The target is a bacterial 1,4-alpha-glucan branching enzyme from Pseudomonadota, or possibly just one domain of it. The binding site spans several strands, a short stretch of helix and the loops nearby, mixing hydrophobic patches with charged side chains.

Target sequence: MAETTTDHQTVREWAERHQGKPAAVRSTHKGGDVGIVRIMFPDAPNSEHDALVEISWDEFFDEFEKKQLALLYEPDSMFSKMVSRENAGGRGH

Starting binder, a 112-residue nanobody: EVQLVESGGGLVQAGGSLRLSCVASGIDISNDLNAWYRQPPGNERDWVATIILGYTDYADSVKGRFTVSRDNAKNTLYLQMNSLEPEDTATYYCWDHDDRIWGQGTLVTVSS

The two are predicted to dock like this:
Amino acid sequence: MAETTTDHQTVREWAERHQGKPAAVRSTHKGGDVGIVRIMFPDAPNSEHDALVEISWDEFFDEFEKKQLALLYEPDSMFSKMVSRENAGGRGH
Amino acid sequence: EVQLVESGGGLVQAGGSLRLSCVASGIDISNDLNAWYRQPPGNERDWVATIILGYTDYADSVKGRFTVSRDNAKNTLYLQMNSLEPEDTATYYCWDHDDRIWGQGTLVTVSS
């Protein structure tokens, strides 16, 4: 069952349990801007890293708070989606 | 049911063009991180292009020849492929990162 969280420890522990890494979309990660953040997973094709660049959890959570994001996720699967806190409770951004 | 369906593949001569479509149903892809991948025969699936909002990015091997776009009214992702070369031969897949959904693929064969 999907849940929503803004708790940084919950996000990091869930991601790491599923081998997820904090990432930014490469085309937005420029000029000192972290850009649009996502969690990237190793089950994607080996070329996914070209579209995403790994960042630190510190950078991820700075942007997560700046943009007022939440994680919509299923504790026992790899389903996750970044959503705004205003829209937390749906699947959209 | 949530799915992505690619179309537009086929046989084309080197130097030719094709436009691939990926129609999404059951989800709205307008604000998602979408991508095209391709799998050459006997090889791994390789990244081709990404699009999110107004941002696009391309693999070096296709830069300047391929253009990714999205029509939000039709909930459809496109890949315009120009100046095709035999090494572009592959099954092309669309991908939605946020909902973690692959399409089933469309075959592109580029002949000399």

Residues are numbered sequentially along each chain, with no antibody numbering scheme. The structures and binding effects described here were all computed, and none was measured in a laboratory.

At the start, the binder's CDR1 and CDR2 loops lay against the target's Val25, Arg26, Ile36 and Leu52. CDR3 reached the target's Arg38 and Lys81, while the framework met the loop around its Asn46. Each trial made one substitution in the binder and was compared with the parent, the best design up to that point.

## Trial 1: Asp98Asn

With Asp98Asn in CDR3, predicted binding weakened. The parent's Asp98 formed a salt bridge with the target's Arg38 and rested against its Lys81. The variant could not be placed reliably on the target, so its contacts are unknown. Asparagine is nearly the same shape as aspartate but neutral, which suggests that the charge mattered beside these two basic residues.

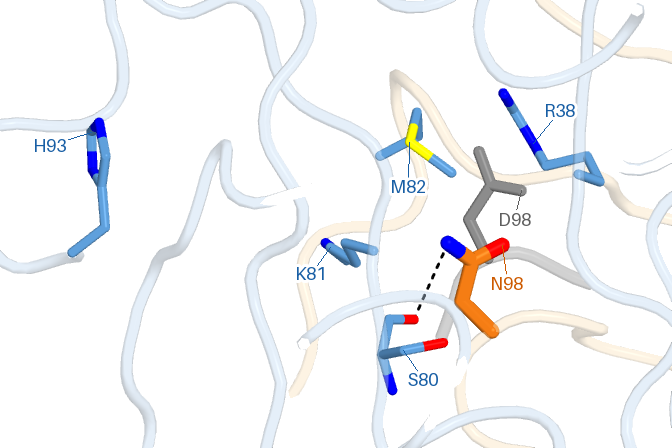
Asp98Asn near the target's Arg38 and Lys81, with the old side chain in gray, the new one in orange and target residues in blue. In every panel, a dashed line is a polar contact in that particular model; the text goes by what most predictions agree on, which may be fewer bonds.

## Trial 2: Asp98Trp

Asp98Trp was modeled next, and it appeared to impair binding severely. Again, no dependable binding geometry emerged. Tryptophan gave up the charge that paired with the target's Arg38 and added a large ring system, so crowding may explain why it fared worse than asparagine.

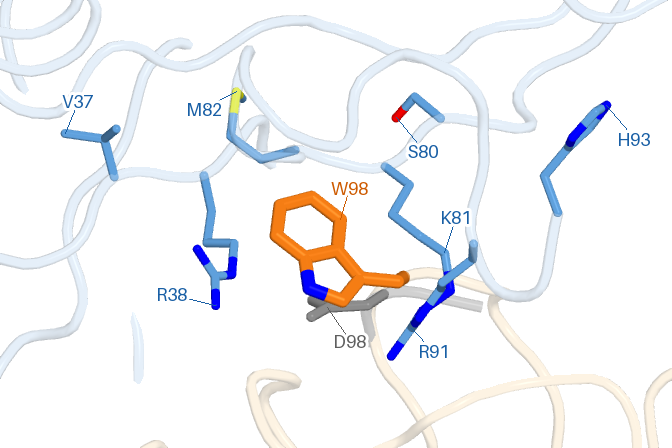
Asp98Trp with the target's Arg38, Ser80, Lys81 and Met82.

## Trial 3: Asp57Val

Swapping in Asp57Val, in CDR2, left a design predicted to be a weaker binder. Asp57 had made a salt bridge with the target's Arg26 and touched its Ser27. The variant's position on the target was uncertain, but valine can offer an arginine neither a charge nor a side-chain hydrogen bond, a likely reason for the loss.

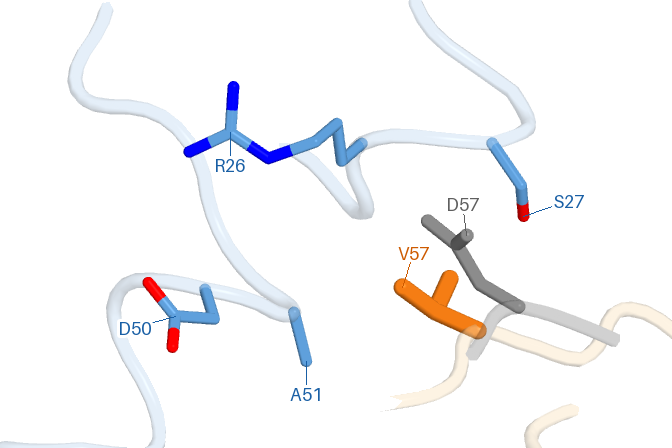
Asp57Val beside the target's Arg26 and Ser27.

## Trial 4: His97Phe

Once His97Phe was made in CDR3, the modeled interaction was strengthened. His97 had leaned on the target's Arg38 and hydrogen-bonded to the backbone of its Ile39. Phenylalanine gave up that bond, stayed against Arg38 and reached the target's Leu52. A nonpolar ring plausibly suited the space between a leucine and the long stem of an arginine.

Elsewhere, the binder's Tyr55 gained contact with the target's Ser27, while its Asp32 lost a salt bridge to Lys81 and its Trp47 lost hold of Ser47. The Phe97 design became the parent.

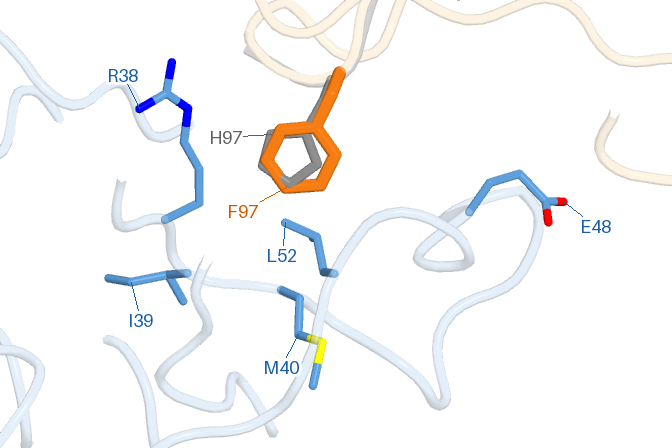
His97Phe among the target's Arg38, Ile39, Met40 and Leu52.

## Trial 5: Phe97Trp

With Phe97Trp, computed binding fell. The larger ring kept the target's Leu52 but traded its Arg38 for Met40. The binder's Arg100 also came away from the target's Phe41, although its Asp32 regained the salt bridge to Lys81. The six-membered ring of phenylalanine seemed the better fit, and it stayed.

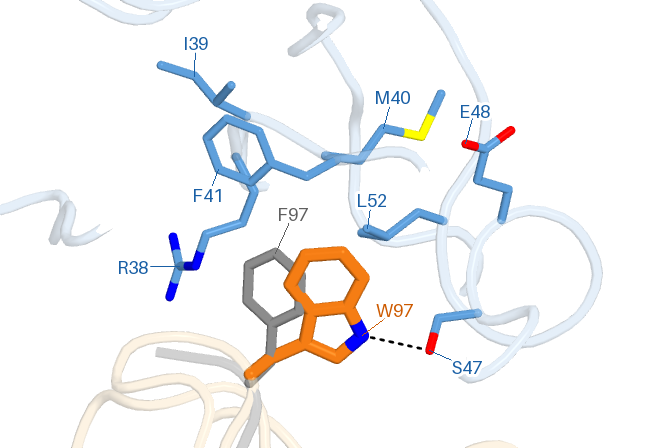
Phe97Trp with the target's Arg38, Met40 and Leu52.

## Trial 6: Asp99Ser

The model with Asp99Ser in CDR3 pointed to poorer binding. Asp99 had lain against the target's Lys81 and formed a salt bridge with it, whereas serine touched the target's Phe79 instead. The binder's Asp32 picked up a salt bridge to Lys81, and its Asp28 and Asn31 gained backbone hydrogen bonds with Lys81 and Arg38, respectively. These additions apparently did not make up for the original ion pair.

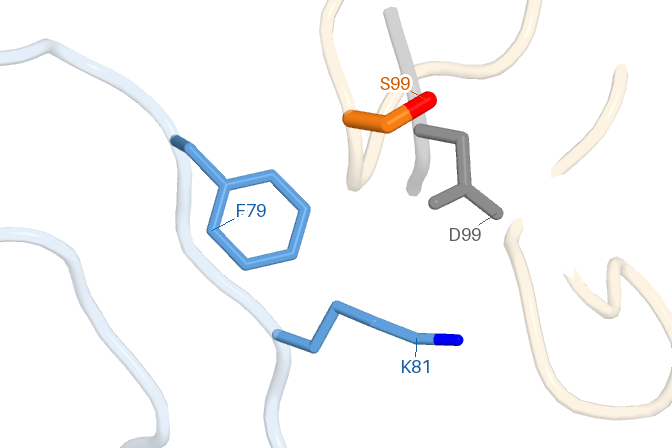
Asp99Ser next to the target's Phe79 and Lys81.

## Trial 7: Asp57Thr

Introducing Asp57Thr lowered the binder's expected affinity. The salt bridge to the target's Arg26 disappeared, and threonine only grazed its Ser27. The binder's Asn31 gained a backbone hydrogen bond with the target's Arg38, but its Leu33 lost contact with Val25. Threonine is more polar than the valine tried earlier, yet a hydroxyl seemed no replacement for a charge.

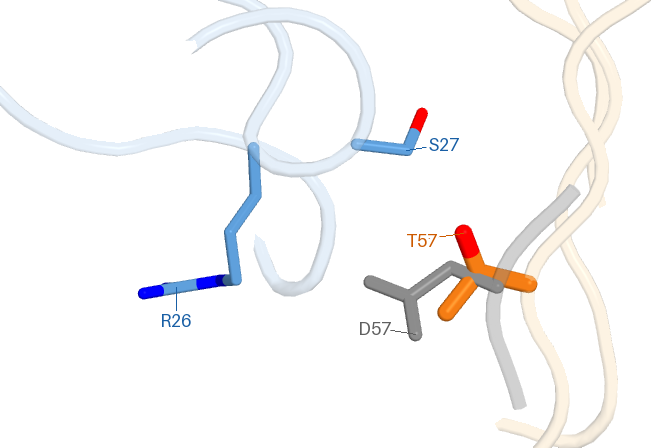
Asp57Thr facing the target's Arg26 and Ser27.

## Trial 8: Asp57Ser

Once Asp57Ser was made, the predicted interaction was undermined. Serine likewise lost the salt bridge to the target's Arg26 and just brushed its Ser27, this time with no changes elsewhere. Since serine is small and unbranched, the shape of valine and threonine was unlikely to be the whole problem. All three lacked the negative charge.

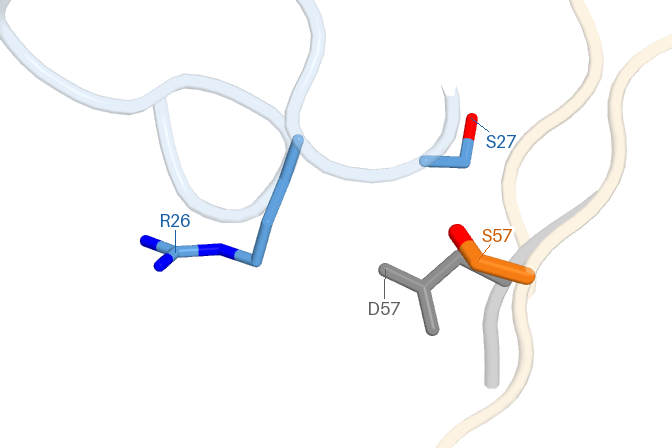
Asp57Ser alongside the target's Arg26 and Ser27.

## Trial 9: Leu33Gly

With Leu33Gly in CDR1, predicted binding dropped sharply. Leu33 had nestled against the target's Val25 and Leu52, and without it the binder found no convincing placement. Glycine has no side chain to cover that hydrophobic patch, and its flexibility may also have loosened the loop.

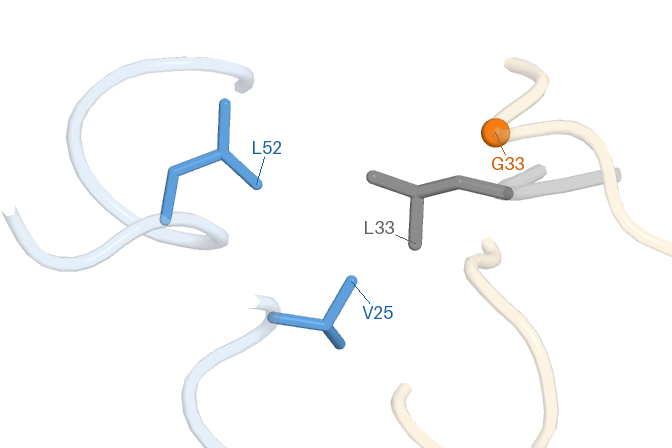
Leu33Gly at the target's Val25 and Leu52.

## Trial 10: Ile52Trp

When Ile52Trp was modeled in CDR2, it appeared to harm binding greatly. The binder's Ile52 had rested on the target's Ile36, a compact pairing of aliphatic side chains. The variant's arrangement on the target was too uncertain to interpret. Tryptophan is also hydrophobic, so its size and rigid shape were the likelier trouble.

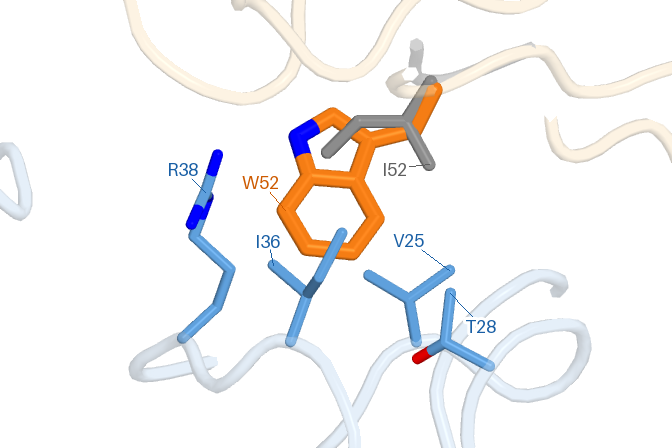
Ile52Trp, laid onto the parent's pose, with the target's Val25, Thr28, Ile36 and Arg38.

## Trial 11: Asp99Ile

Swapping in Asp99Ile produced a weaker binder in the prediction. Like serine, isoleucine traded the target's Lys81 for its Phe79, and the same new bonds appeared at the binder's Asp28, Asn31 and Asp32. The binder also shifted, taking its Phe97 off the target's Arg38 and its Asp98 off Lys81. A small polar residue and a hydrophobic one had both fallen short, pointing to the lost salt bridge as the shared cause.

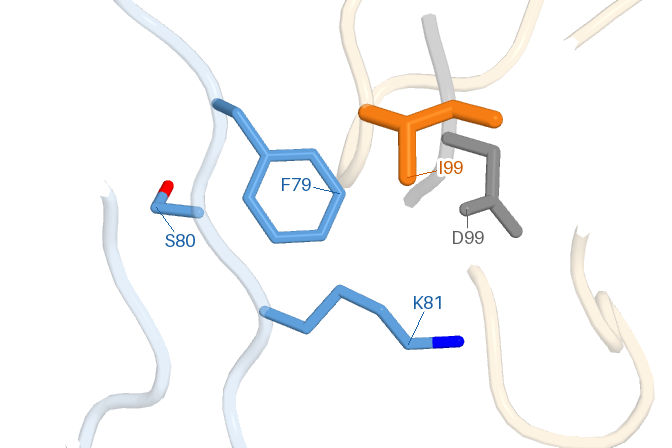
Asp99Ile near the target's Phe79, Ser80 and Lys81.

## Trial 12: Arg100Lys

After Arg100Lys was made in CDR3, the computed interaction was weaker. In this parent, Arg100 hydrogen-bonded to the backbone of the target's Ile39 and lay against its Phe41. Lysine kept only the Phe41 contact. The binder's Phe97 exchanged the target's Arg38 for Ala51, its Tyr55 left Ser27, and its Asp32 regained Lys81. Keeping the positive charge was not enough, and the disturbance to neighboring contacts may have contributed.

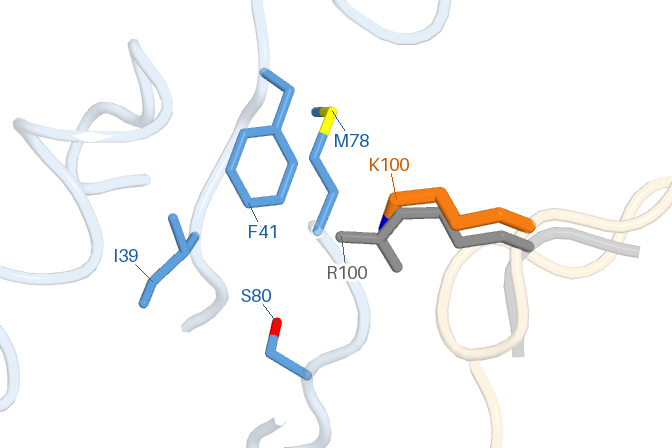
Arg100Lys with the target's Ile39 and Phe41.

## Trial 13: Leu33Tyr

With Leu33Tyr, modeled binding weakened drastically, and no trustworthy complex was obtained. Tyrosine brought a long, flat ring and a hydroxyl to the spot where leucine had met the target's Val25 and Leu52. Taken together with glycine, this suggested that the patch needed a medium-sized hydrophobic side chain.

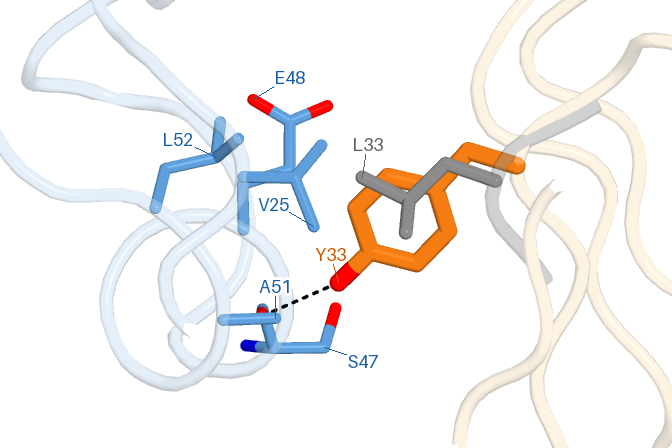
Leu33Tyr near the target's Val25, Ala51 and Leu52.

## Trial 14: Asp98Trp with Phe97

Asp98Trp was modeled again, now beside Phe97, and it appeared to damage binding severely. The parent's Asp98 still paired with the target's Arg38 and touched its Lys81, while the variant had no well-defined placement. Lost charge and added bulk seemed as costly next to phenylalanine as they had been next to histidine.

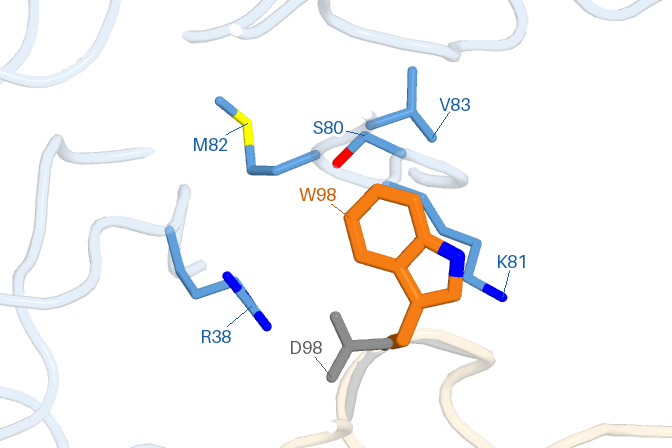
Asp98Trp, laid onto the parent's pose, with the target's Arg38, Ser80 and Lys81.

## Trial 15: Ile52Tyr

Putting in Ile52Tyr left a design expected to bind far more weakly. Where the binder's isoleucine had met the target's Ile36, the tyrosine variant gave no reliable picture of the interface. With two aromatic residues faring this way, there was probably little room here for a large ring.

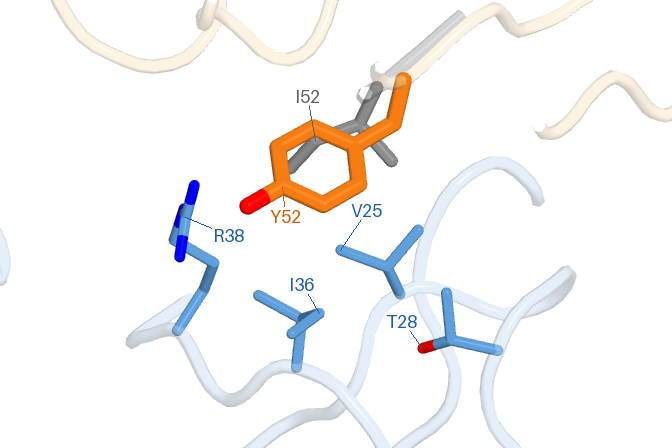
Ile52Tyr among the target's Val25, Thr28, Ile36 and Arg38.

## Trial 16: Arg100Asn

Once Arg100Asn was made, the predicted interaction grew stronger. Asparagine gave up both the backbone hydrogen bond to the target's Ile39 and the contact with its Phe41, and only skimmed its Asn46. Its own contacts therefore did not explain the result.

The gains came elsewhere: the binder's Tyr37 met the target's Asp50, its Arg45 hydrogen-bonded to Asn46, and its Trp95 settled against Ser47. A shorter, neutral side chain may have let this face of the nanobody sit closer to the target loop, which long, charged lysine would not have allowed. Asn100 was kept.

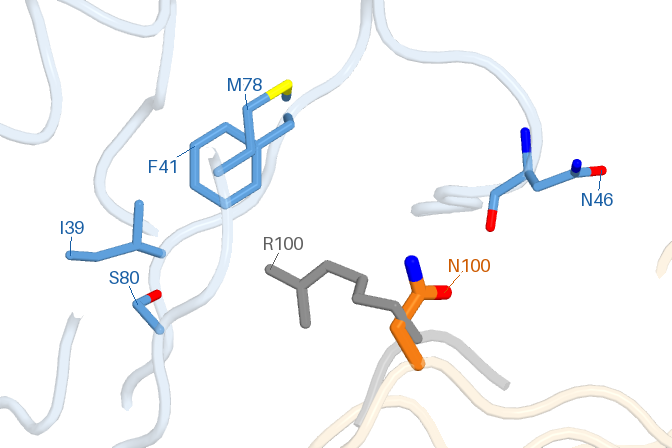
Arg100Asn with the target's Ile39, Phe41 and Asn46.

## The resulting design

The best design combined His97Phe and Arg100Asn. It was predicted to bind far better than the starting nanobody, although confidence in its modeled interface was only moderate.

Final sequence: EVQLVESGGGLVQAGGSLRLSCVASGIDISNDLNAWYRQPPGNERDWVATIILGYTDYADSVKGRFTVSRDNAKNTLYLQMNSLEPEDTATYYCWDFDDNIWGQGTLVTVSS

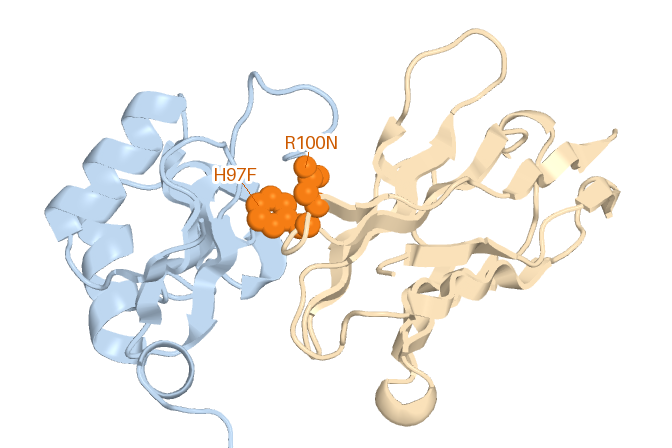
The whole final complex, with the target in pale blue, the binder in pale orange and the side chains that differ from the start as orange spheres.

## What this target wants

The predictions favor negative charges facing the target's basic residues: the binder's Asp57 for Arg26, Asp98 for Arg38 and Asp99 for Lys81. Every neutral replacement tried at these positions lowered predicted binding, even when new contacts formed elsewhere.

They also favor hydrophobic side chains of the appropriate size: the binder's Leu33 against the target's Val25, its Ile52 against Ile36, and its Phe97 between Arg38 and Leu52. The choices to avoid are glycine or tyrosine at binder position 33, large aromatics at 52 and 98, and tryptophan at 97.

At binder position 100, short, neutral asparagine is preferred to arginine or lysine. In the final model it accompanied a broad contact between the binder's Tyr37, Arg45, Trp47, Trp95 and Trp102 and the target loop from Asn46 to Ala51. Those binder residues were never substituted, so their individual importance remains untested.